# Substitutions in a nanobody modelled against a Maritimibacter tail assembly protein

A tryptophan, set in a strand and accompanied by leucines and a valine, marks the site examined here on a putative tail assembly protein from Maritimibacter. The target sequence may represent a single domain, and the binder was a 117-residue nanobody, numbered sequentially rather than by an antibody scheme. All structures and outcomes came from computational prediction, and nothing was measured in a laboratory.

Target sequence: MHWSERWLGKPYAVLGRGPDAFDCLGLFMAVQNAEFGLSLDYGLVPLGPAEEDARARHIGAWRKVGVARQGDAVLIRHGRGWHVGVALDNSRMLHCTEPASVIEPYRSPKWGKRLEGVYTYVH

Starting nanobody: QVQLVESGGGLVQPGGSLRLSCAASRSISSLYGVGWYRQAPGKERESVASHSIGGRYYYADSVKGRFTISRDNAKNTVYLQMNSLKPEDTAVYYCTTADYSPFDVSWGQGTQVTVSS

Predicted starting complex, target first:
Amino acid sequence: MHWSERWLGKPYAVLGRGPDAFDCLGLFMAVQNAEFGLSLDYGLVPLGPAEEDARARHIGAWRKVGVARQGDAVLIRHGRGWHVGVALDNSRMLHCTEPASVIEPYRSPKWGKRLEGVYTYVH
Amino acid sequence: QVQLVESGGGLVQPGGSLRLSCAASRSISSLYGVGWYRQAPGKERESVASHSIGGRYYYADSVKGRFTISRDNAKNTVYLQMNSLKPEDTAVYYCTTADYSPFDVSWGQGTQVTVSS
């Protein structure tokens, strides 16, 4: 059974950090910690345009890549903020939005125009 | 960054009630969301309750019907009313806020709640 299946259908909640409900970042961190062996802190996720934003330049744990592998971060522009998912491959992500977590394409017309990039964790 | 100071924790008997308060350093009416987390010894931190700017509420199944999150925008204060407390509610409770993005989360130092005879 693929690891992503136990993360499907998790209800969306603002500031949801688990175990029952999540926002996009909460699900992202929970999946990374449970399935990919990371120890991300709920308070700070050093993700986003670290190469493009001065406030994030001390956080070098994630590196932008051209092609996603399983577990990479999919970063999407959303209003004045960000949305994030966990890549399954170069086309699909697991993420949490209203009403609940799903797997869907991130290069599609729904998400693709706002795709900022894909990031791999550097140990 | 929003500075947050929790209060109202303490020792209470099973079946008792406590009201936690969280004073914020700025207006909470413009925040993306407010919430409460808790962490028991040896357990992972979990979401307890949250309230979005759009007015939607979330409660963990373990506290539904017993806990109520609320806020007083005039006082810049978030509350957690905890009724019918059980020993399994024993934890450090953290107030949390998100400004404009779930990536910019603030939280306080926490307040201990102990439910014990």

In the starting model, the binder's CDR3 loop reached the hydrophobic patch around target Trp82, while CDR1, CDR2 and several framework residues met the target loop running from Tyr12 to Ala21. Each variant was made from, and compared with, the best design so far, called the incumbent.

## G35S and R56K

Binder Gly35 in CDR1 grazed target Leu15, and Arg56 in CDR2 packed against target Glu98 and formed a salt bridge with it. Replacing them with serine and lysine was predicted to weaken binding. No reliable pose emerged, and the two effects could not be separated.

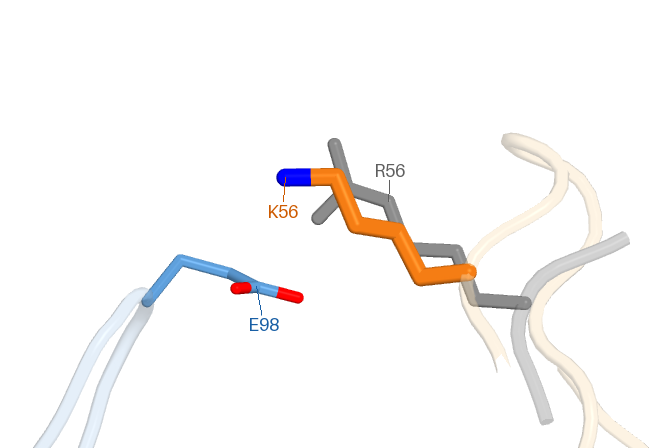
R56K beside target Glu98, with the old side chain in gray, the new one in orange and target residues in blue. Only one of the repeated predictions is pictured each time, with dashes for its possible hydrogen bonds; a bond that most other predictions lack is treated as absent in the text.

## A98P

In CDR3, Ala98 rested against target Leu15. Proline here was disfavored by the calculation. The complex could not be placed with confidence, but proline restricts the backbone and removes an amide hydrogen, either of which may have disturbed the loop.

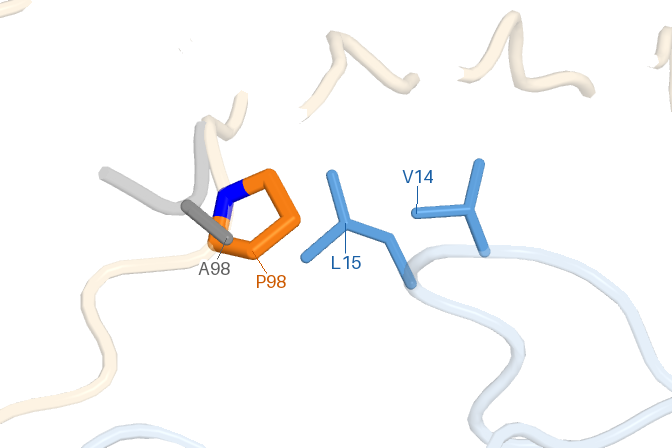
A98P overlaid on the earlier pose, with target Val14 and Leu15.

## Y32F and R56N

Tyr32 in CDR1 hydrogen-bonded to target Tyr12 and packed on Val14, while binder Arg56 paired with target Glu98. With phenylalanine and asparagine in their places, the modelled interaction became weaker and the pose uncertain. The pair removed both a hydroxyl and a positive charge, and either loss could have mattered.

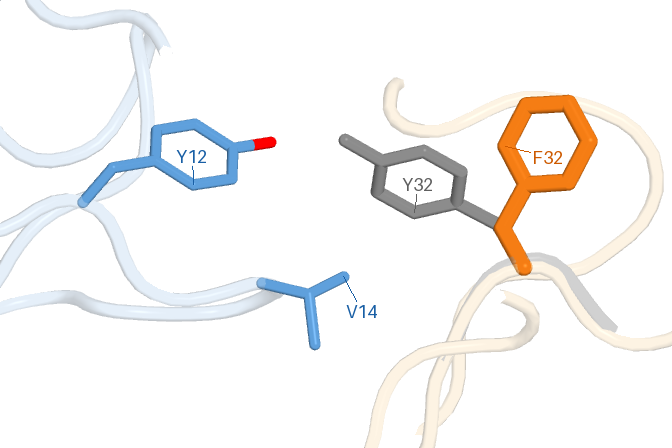
Y32F overlaid on the earlier pose, with target Tyr12 and Val14.

## T97D

Thr97 in CDR3 made only marginal contact with target Leu15. Aspartate was computed to be unfavorable and gave no dependable pose. A charge near leucine may have been poorly accommodated, although so faint an original contact explains little.

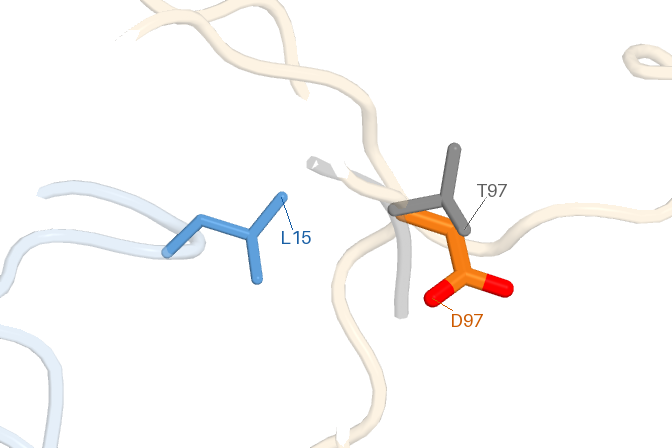
T97D overlaid on the earlier pose, with target Leu15.

## Y32L and V105T

This variant changed binder Tyr32, the partner of target Tyr12 and Val14, together with CDR3 Val105, which brushed target Leu15, Arg17 and Tyr42. It was expected to reduce affinity greatly. Leucine lacks tyrosine's ring and hydroxyl, but with the pose unresolved, this comparison alone could not assign the loss.

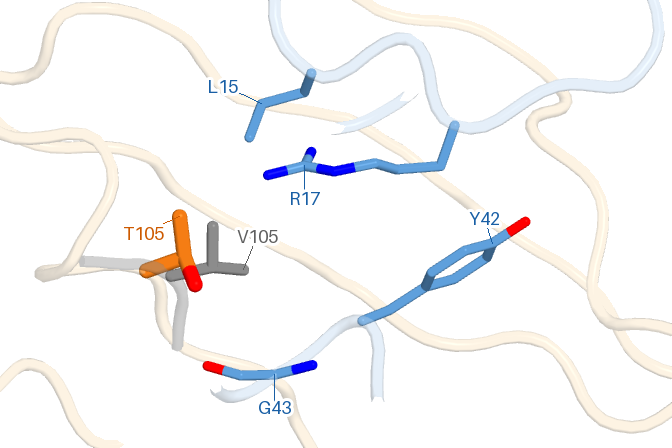
V105T overlaid on the earlier pose, with target Leu15, Arg17, Tyr42 and Gly43.

## Y32F and F103W

Phe103 in CDR3 sat among target Leu25, Leu47, Trp82 and Val84. It became tryptophan, while binder Tyr32 lost the hydroxyl available to target Tyr12. The calculation disfavored the pair and offered no trustworthy pose. Crowding by the larger ring and loss of the hydrogen bond were both plausible causes.

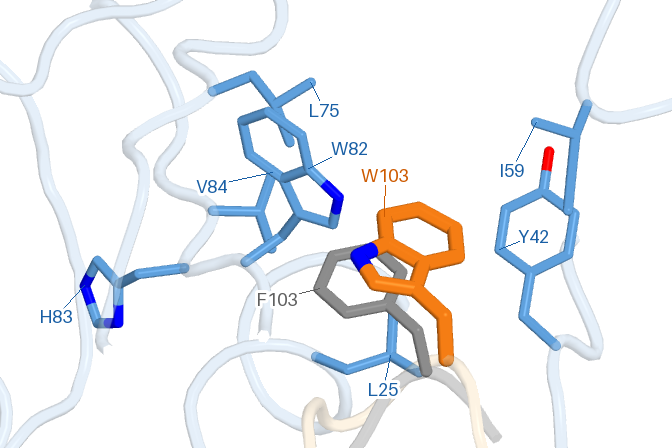
F103W with nearby target residues, including Leu25, Trp82 and Val84.

## Y32L and S50F

Ser50 in CDR2 packed on target Val14 and hydrogen-bonded to its backbone, and binder Tyr32 leaned on the same valine. Substituting phenylalanine and leucine, respectively, was predicted to weaken binding. The pose was uncertain, and neither new side chain could have supplied its predecessor's hydrogen bond.

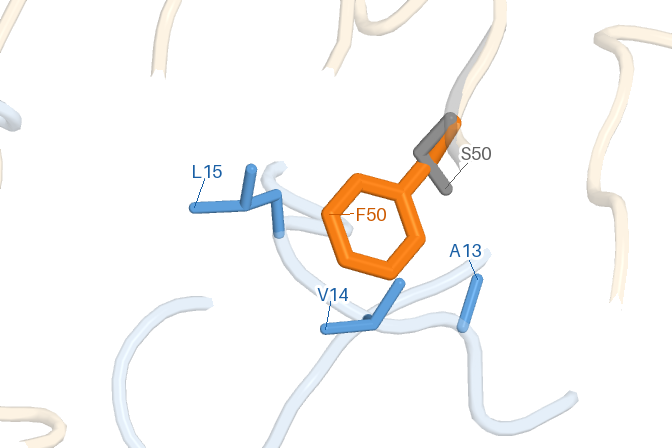
S50F overlaid on the earlier pose, with target Ala13, Val14 and Leu15.

## Y32R

Here binder Tyr32, with its contacts to target Tyr12 and Val14, was replaced alone. Arginine made the modelled interaction weaker and left no convincing pose. Although it can donate hydrogen bonds, its flexible, charged chain was probably a poor substitute for a ring against valine.

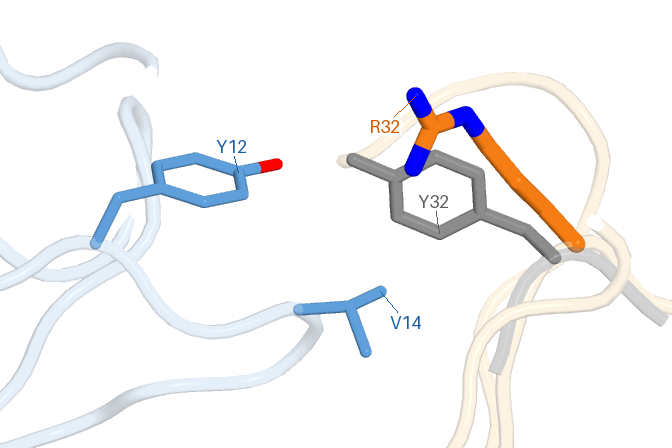
Y32R with target Tyr12 and Val14.

## T96M

Thr96, at the base of CDR3, lay in glancing contact with target Leu15. Methionine was computed to be unfavorable. No firm pose was obtained, and the contacts did not explain why a more hydrophobic neighbor for leucine fared worse.

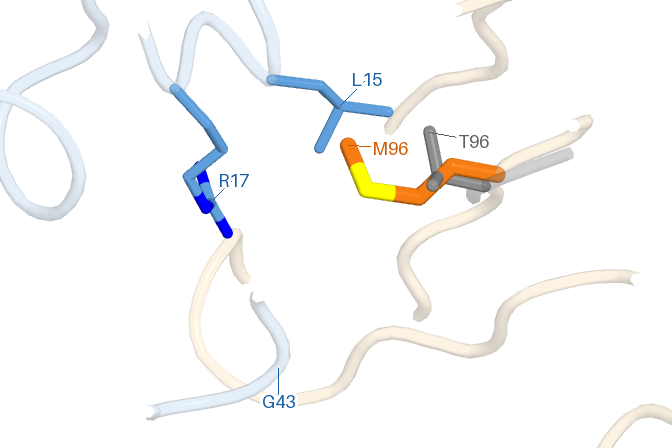
T96M with target Leu15, Arg17 and Gly43.

## F103Y

Tyrosine added a single hydroxyl to binder Phe103, the ring surrounded by target Leu25, Leu47, Trp82 and Val84. The substitution was expected to reduce affinity. The pose was unreliable, but a polar group would probably be costly to bury among these nonpolar side chains.

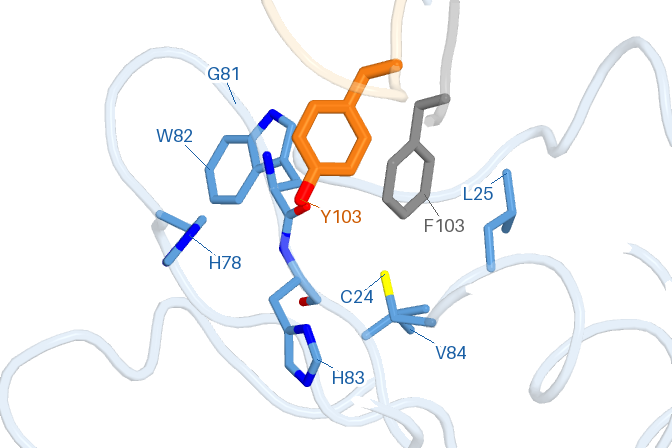
F103Y overlaid on the earlier pose, with target residues including Leu25, Trp82 and Val84.

## Y100E and V105W

Tyr100 in CDR3 packed on target Arg80, and binder Val105 lightly touched target Leu15, Arg17 and Tyr42. Glutamate and tryptophan at these positions were disfavored by the calculation, so the starting design remained the incumbent. No pose was secure enough to show whether the lost ring or the added bulk was responsible.

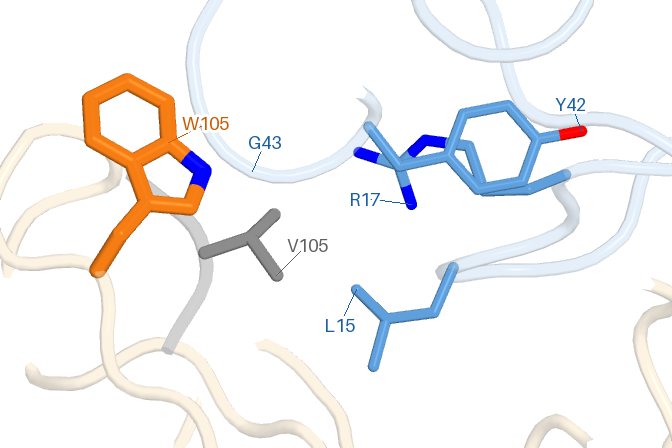
V105W overlaid on the earlier pose, with target Leu15, Arg17, Tyr42 and Gly43.

## V105T

Binder Val105, at the edge of contact with target Leu15, Arg17 and Tyr42, was now changed alone. Threonine was predicted to strengthen binding, and this variant became the incumbent.

Thr105 hydrogen-bonded to target Arg17. Elsewhere in CDR3, Ser101 gained a hydrogen bond to the backbone of target Trp82, and Pro102 gained packing on target Asp23 and Leu25. Threonine keeps valine's branched shape while adding a hydroxyl, which may have helped seat the whole loop. The result also pointed to Y32L as the liability in their earlier pairing.

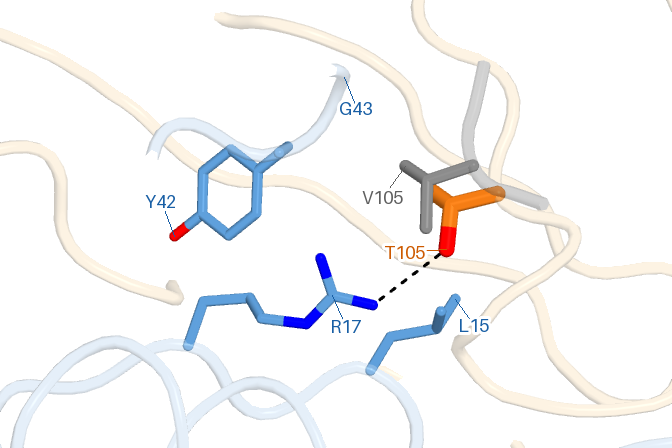
V105T with target Leu15, Arg17, Tyr42 and Gly43.

## Y100F

In the new incumbent, binder Tyr100 both packed on and hydrogen-bonded to target Arg80. Phenylalanine was computed to be unfavorable. The ring still packed on Arg80, and binder Phe103 gained contact with target Val45, but the hydrogen bond was gone. The hydroxyl therefore appeared to contribute something that packing did not replace.

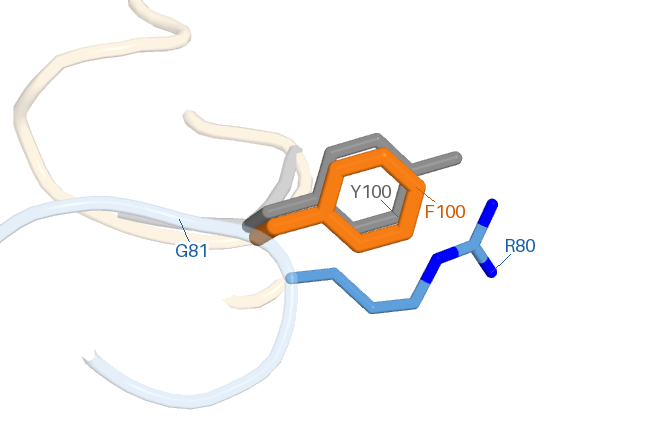
Y100F with target Arg80 and Gly81.

## Y58R and F103W

Tyr58 in CDR2 covered target Ala13 and Ala21, while binder Phe103 now touched target Leu75 as well as Leu25, Leu47, Trp82 and Val84. With arginine and tryptophan substituted, the modelled interaction became much weaker. The pose was unresolved, and either a charge against the alanines or an oversized ring in the patch could have been responsible.

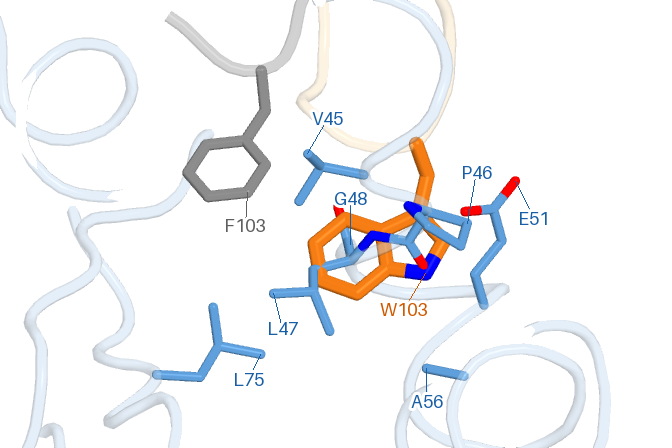
F103W overlaid on the earlier pose, with target residues including Val45, Leu47 and Leu75.

## P102F

Pro102 in CDR3 packed on target Asp23, Cys24 and Leu25, and its backbone hydrogen-bonded to target Arg17. Phenylalanine was expected to reduce affinity sharply. No credible pose remained. Proline probably both fitted the limited space and held the loop in shape for the neighboring binder Phe103.

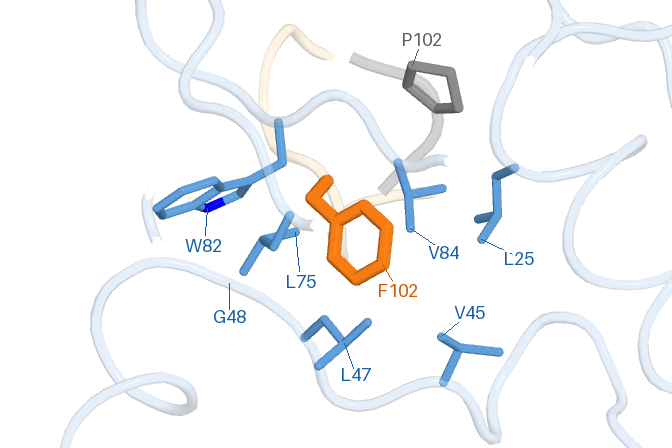
P102F overlaid on the earlier pose, with target residues including Leu25, Leu47 and Trp82.

## Y58W

Binder Tyr58, lying over target Ala13 and Ala21, was enlarged to tryptophan. The calculation favored this variant, which became the incumbent and retained Thr105. Trp58 kept both alanine contacts and also reached target Asp20, although framework Arg45 lost its packing on target Tyr42. The broader ring probably covered more of this stretch of small side chains.

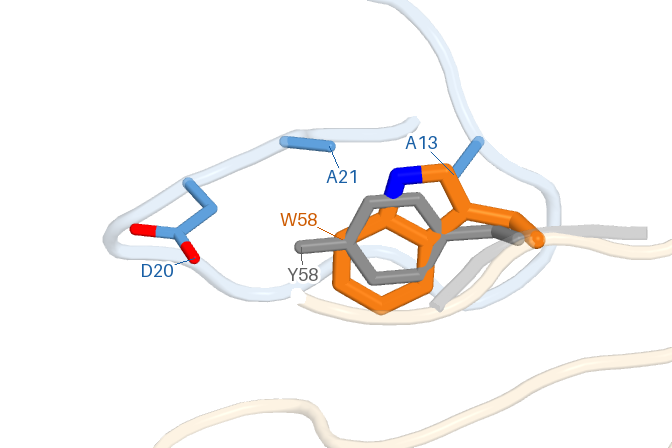
Y58W with target Ala13, Asp20 and Ala21.

## I53K and R56K

Two CDR2 residues became lysine: Ile53, which had no persistent target contact, and Arg56, which packed on and formed a salt bridge with target Glu98. The pair was predicted to strengthen binding and was carried forward in the incumbent.

Lys56 kept the salt bridge without the packing, Lys53 made no lasting contact, and binder Arg45 again packed on target Tyr42. These changes did not clearly explain the gain, and neither substitution could be credited alone. Lysine's acceptance at position 56 cast suspicion on G35S in the earlier pair, though the background differed.

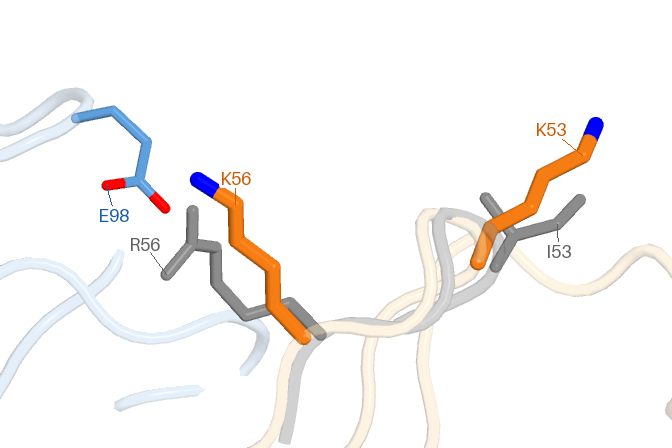
R56K and I53K with target Glu98.

## S50E

Binder Ser50, packed on target Val14 and hydrogen-bonded to its backbone, was changed to glutamate. This was computed to be strongly unfavorable, and the pose became uncertain. A longer, charged side chain probably fitted poorly so near the target backbone, and it could not ordinarily donate a hydrogen bond.

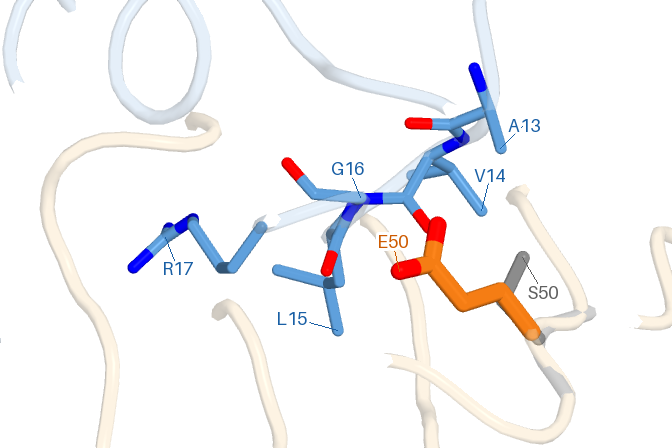
S50E overlaid on the earlier pose, with target residues Ala13 to Arg17.

## S50A

Alanine removed only the hydroxyl from binder Ser50, the partner of the target Val14 backbone. The modelled interaction became far weaker. Ala50 still packed on Val14 but made no hydrogen bond. Small size was thus apparently insufficient, and the missing hydroxyl offered a common explanation for all three replacements tried here.

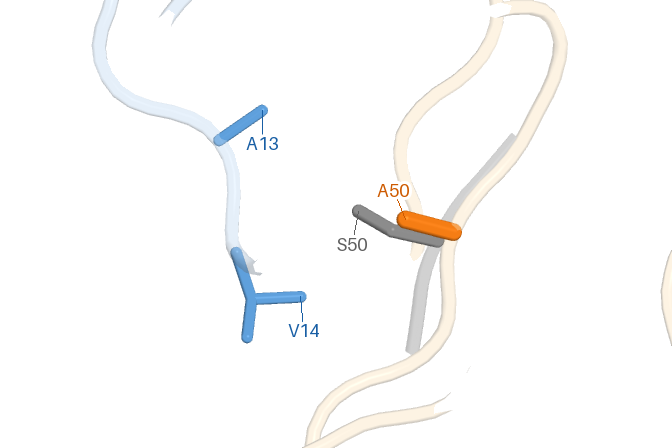
S50A with target Ala13 and Val14.

## The resulting design

The best design carried I53K, R56K, Y58W and V105T. It was expected to bind far more strongly than the starting nanobody, although its predicted interface was only moderately confident.

Final nanobody: QVQLVESGGGLVQPGGSLRLSCAASRSISSLYGVGWYRQAPGKERESVASHSKGGKYWYADSVKGRFTISRDNAKNTVYLQMNSLKPEDTAVYYCTTADYSPFDTSWGQGTQVTVSS

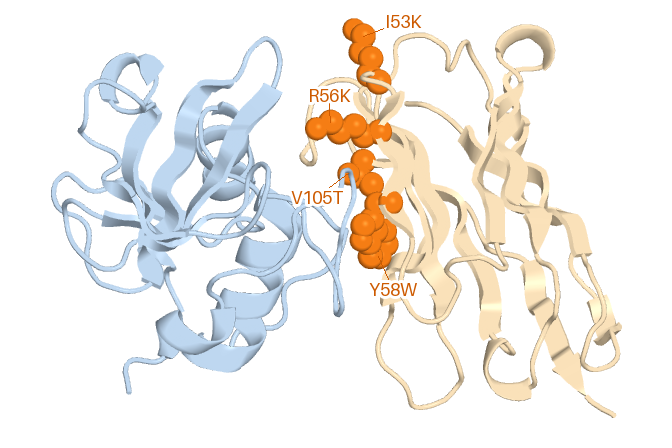
The whole final complex, with the target in pale blue, the binder in pale orange and side chains that differ from the start as orange spheres.

## What the predictions favor at this site

In CDR3, the predictions favored a compact Pro102 against target Asp23, Cys24 and Leu25, followed by a nonpolar Phe103 in the patch around target Trp82. Hydroxyl-bearing residues supplied hydrogen bonds around them: Tyr100 to target Arg80, Ser101 to the target Trp82 backbone and Thr105 to target Arg17. Ser101 was never varied.

Along the target's Tyr12 to Ala21 loop, the calculation favored binder Tyr32, a small hydroxyl-bearing Ser50 and a broad aromatic ring at position 58. A positive residue at binder position 56 maintained the salt bridge to target Glu98. Framework residues Tyr37, Arg45, Glu46, Ser47 and Trp107 completed the modelled interface around target Arg17 to Pro19 and Asp41 to Gly43, but were not tested.

The predictions argued most strongly against replacing binder Ser50 or Pro102. They also disfavored replacing Tyr32, removing the Tyr100 hydroxyl, adding a hydroxyl to Phe103, and each substitution tried at positions 96 to 98. Tryptophan at 103 or 105 and arginine at 58 appeared only in unfavorable pairs, so the case against them was less direct.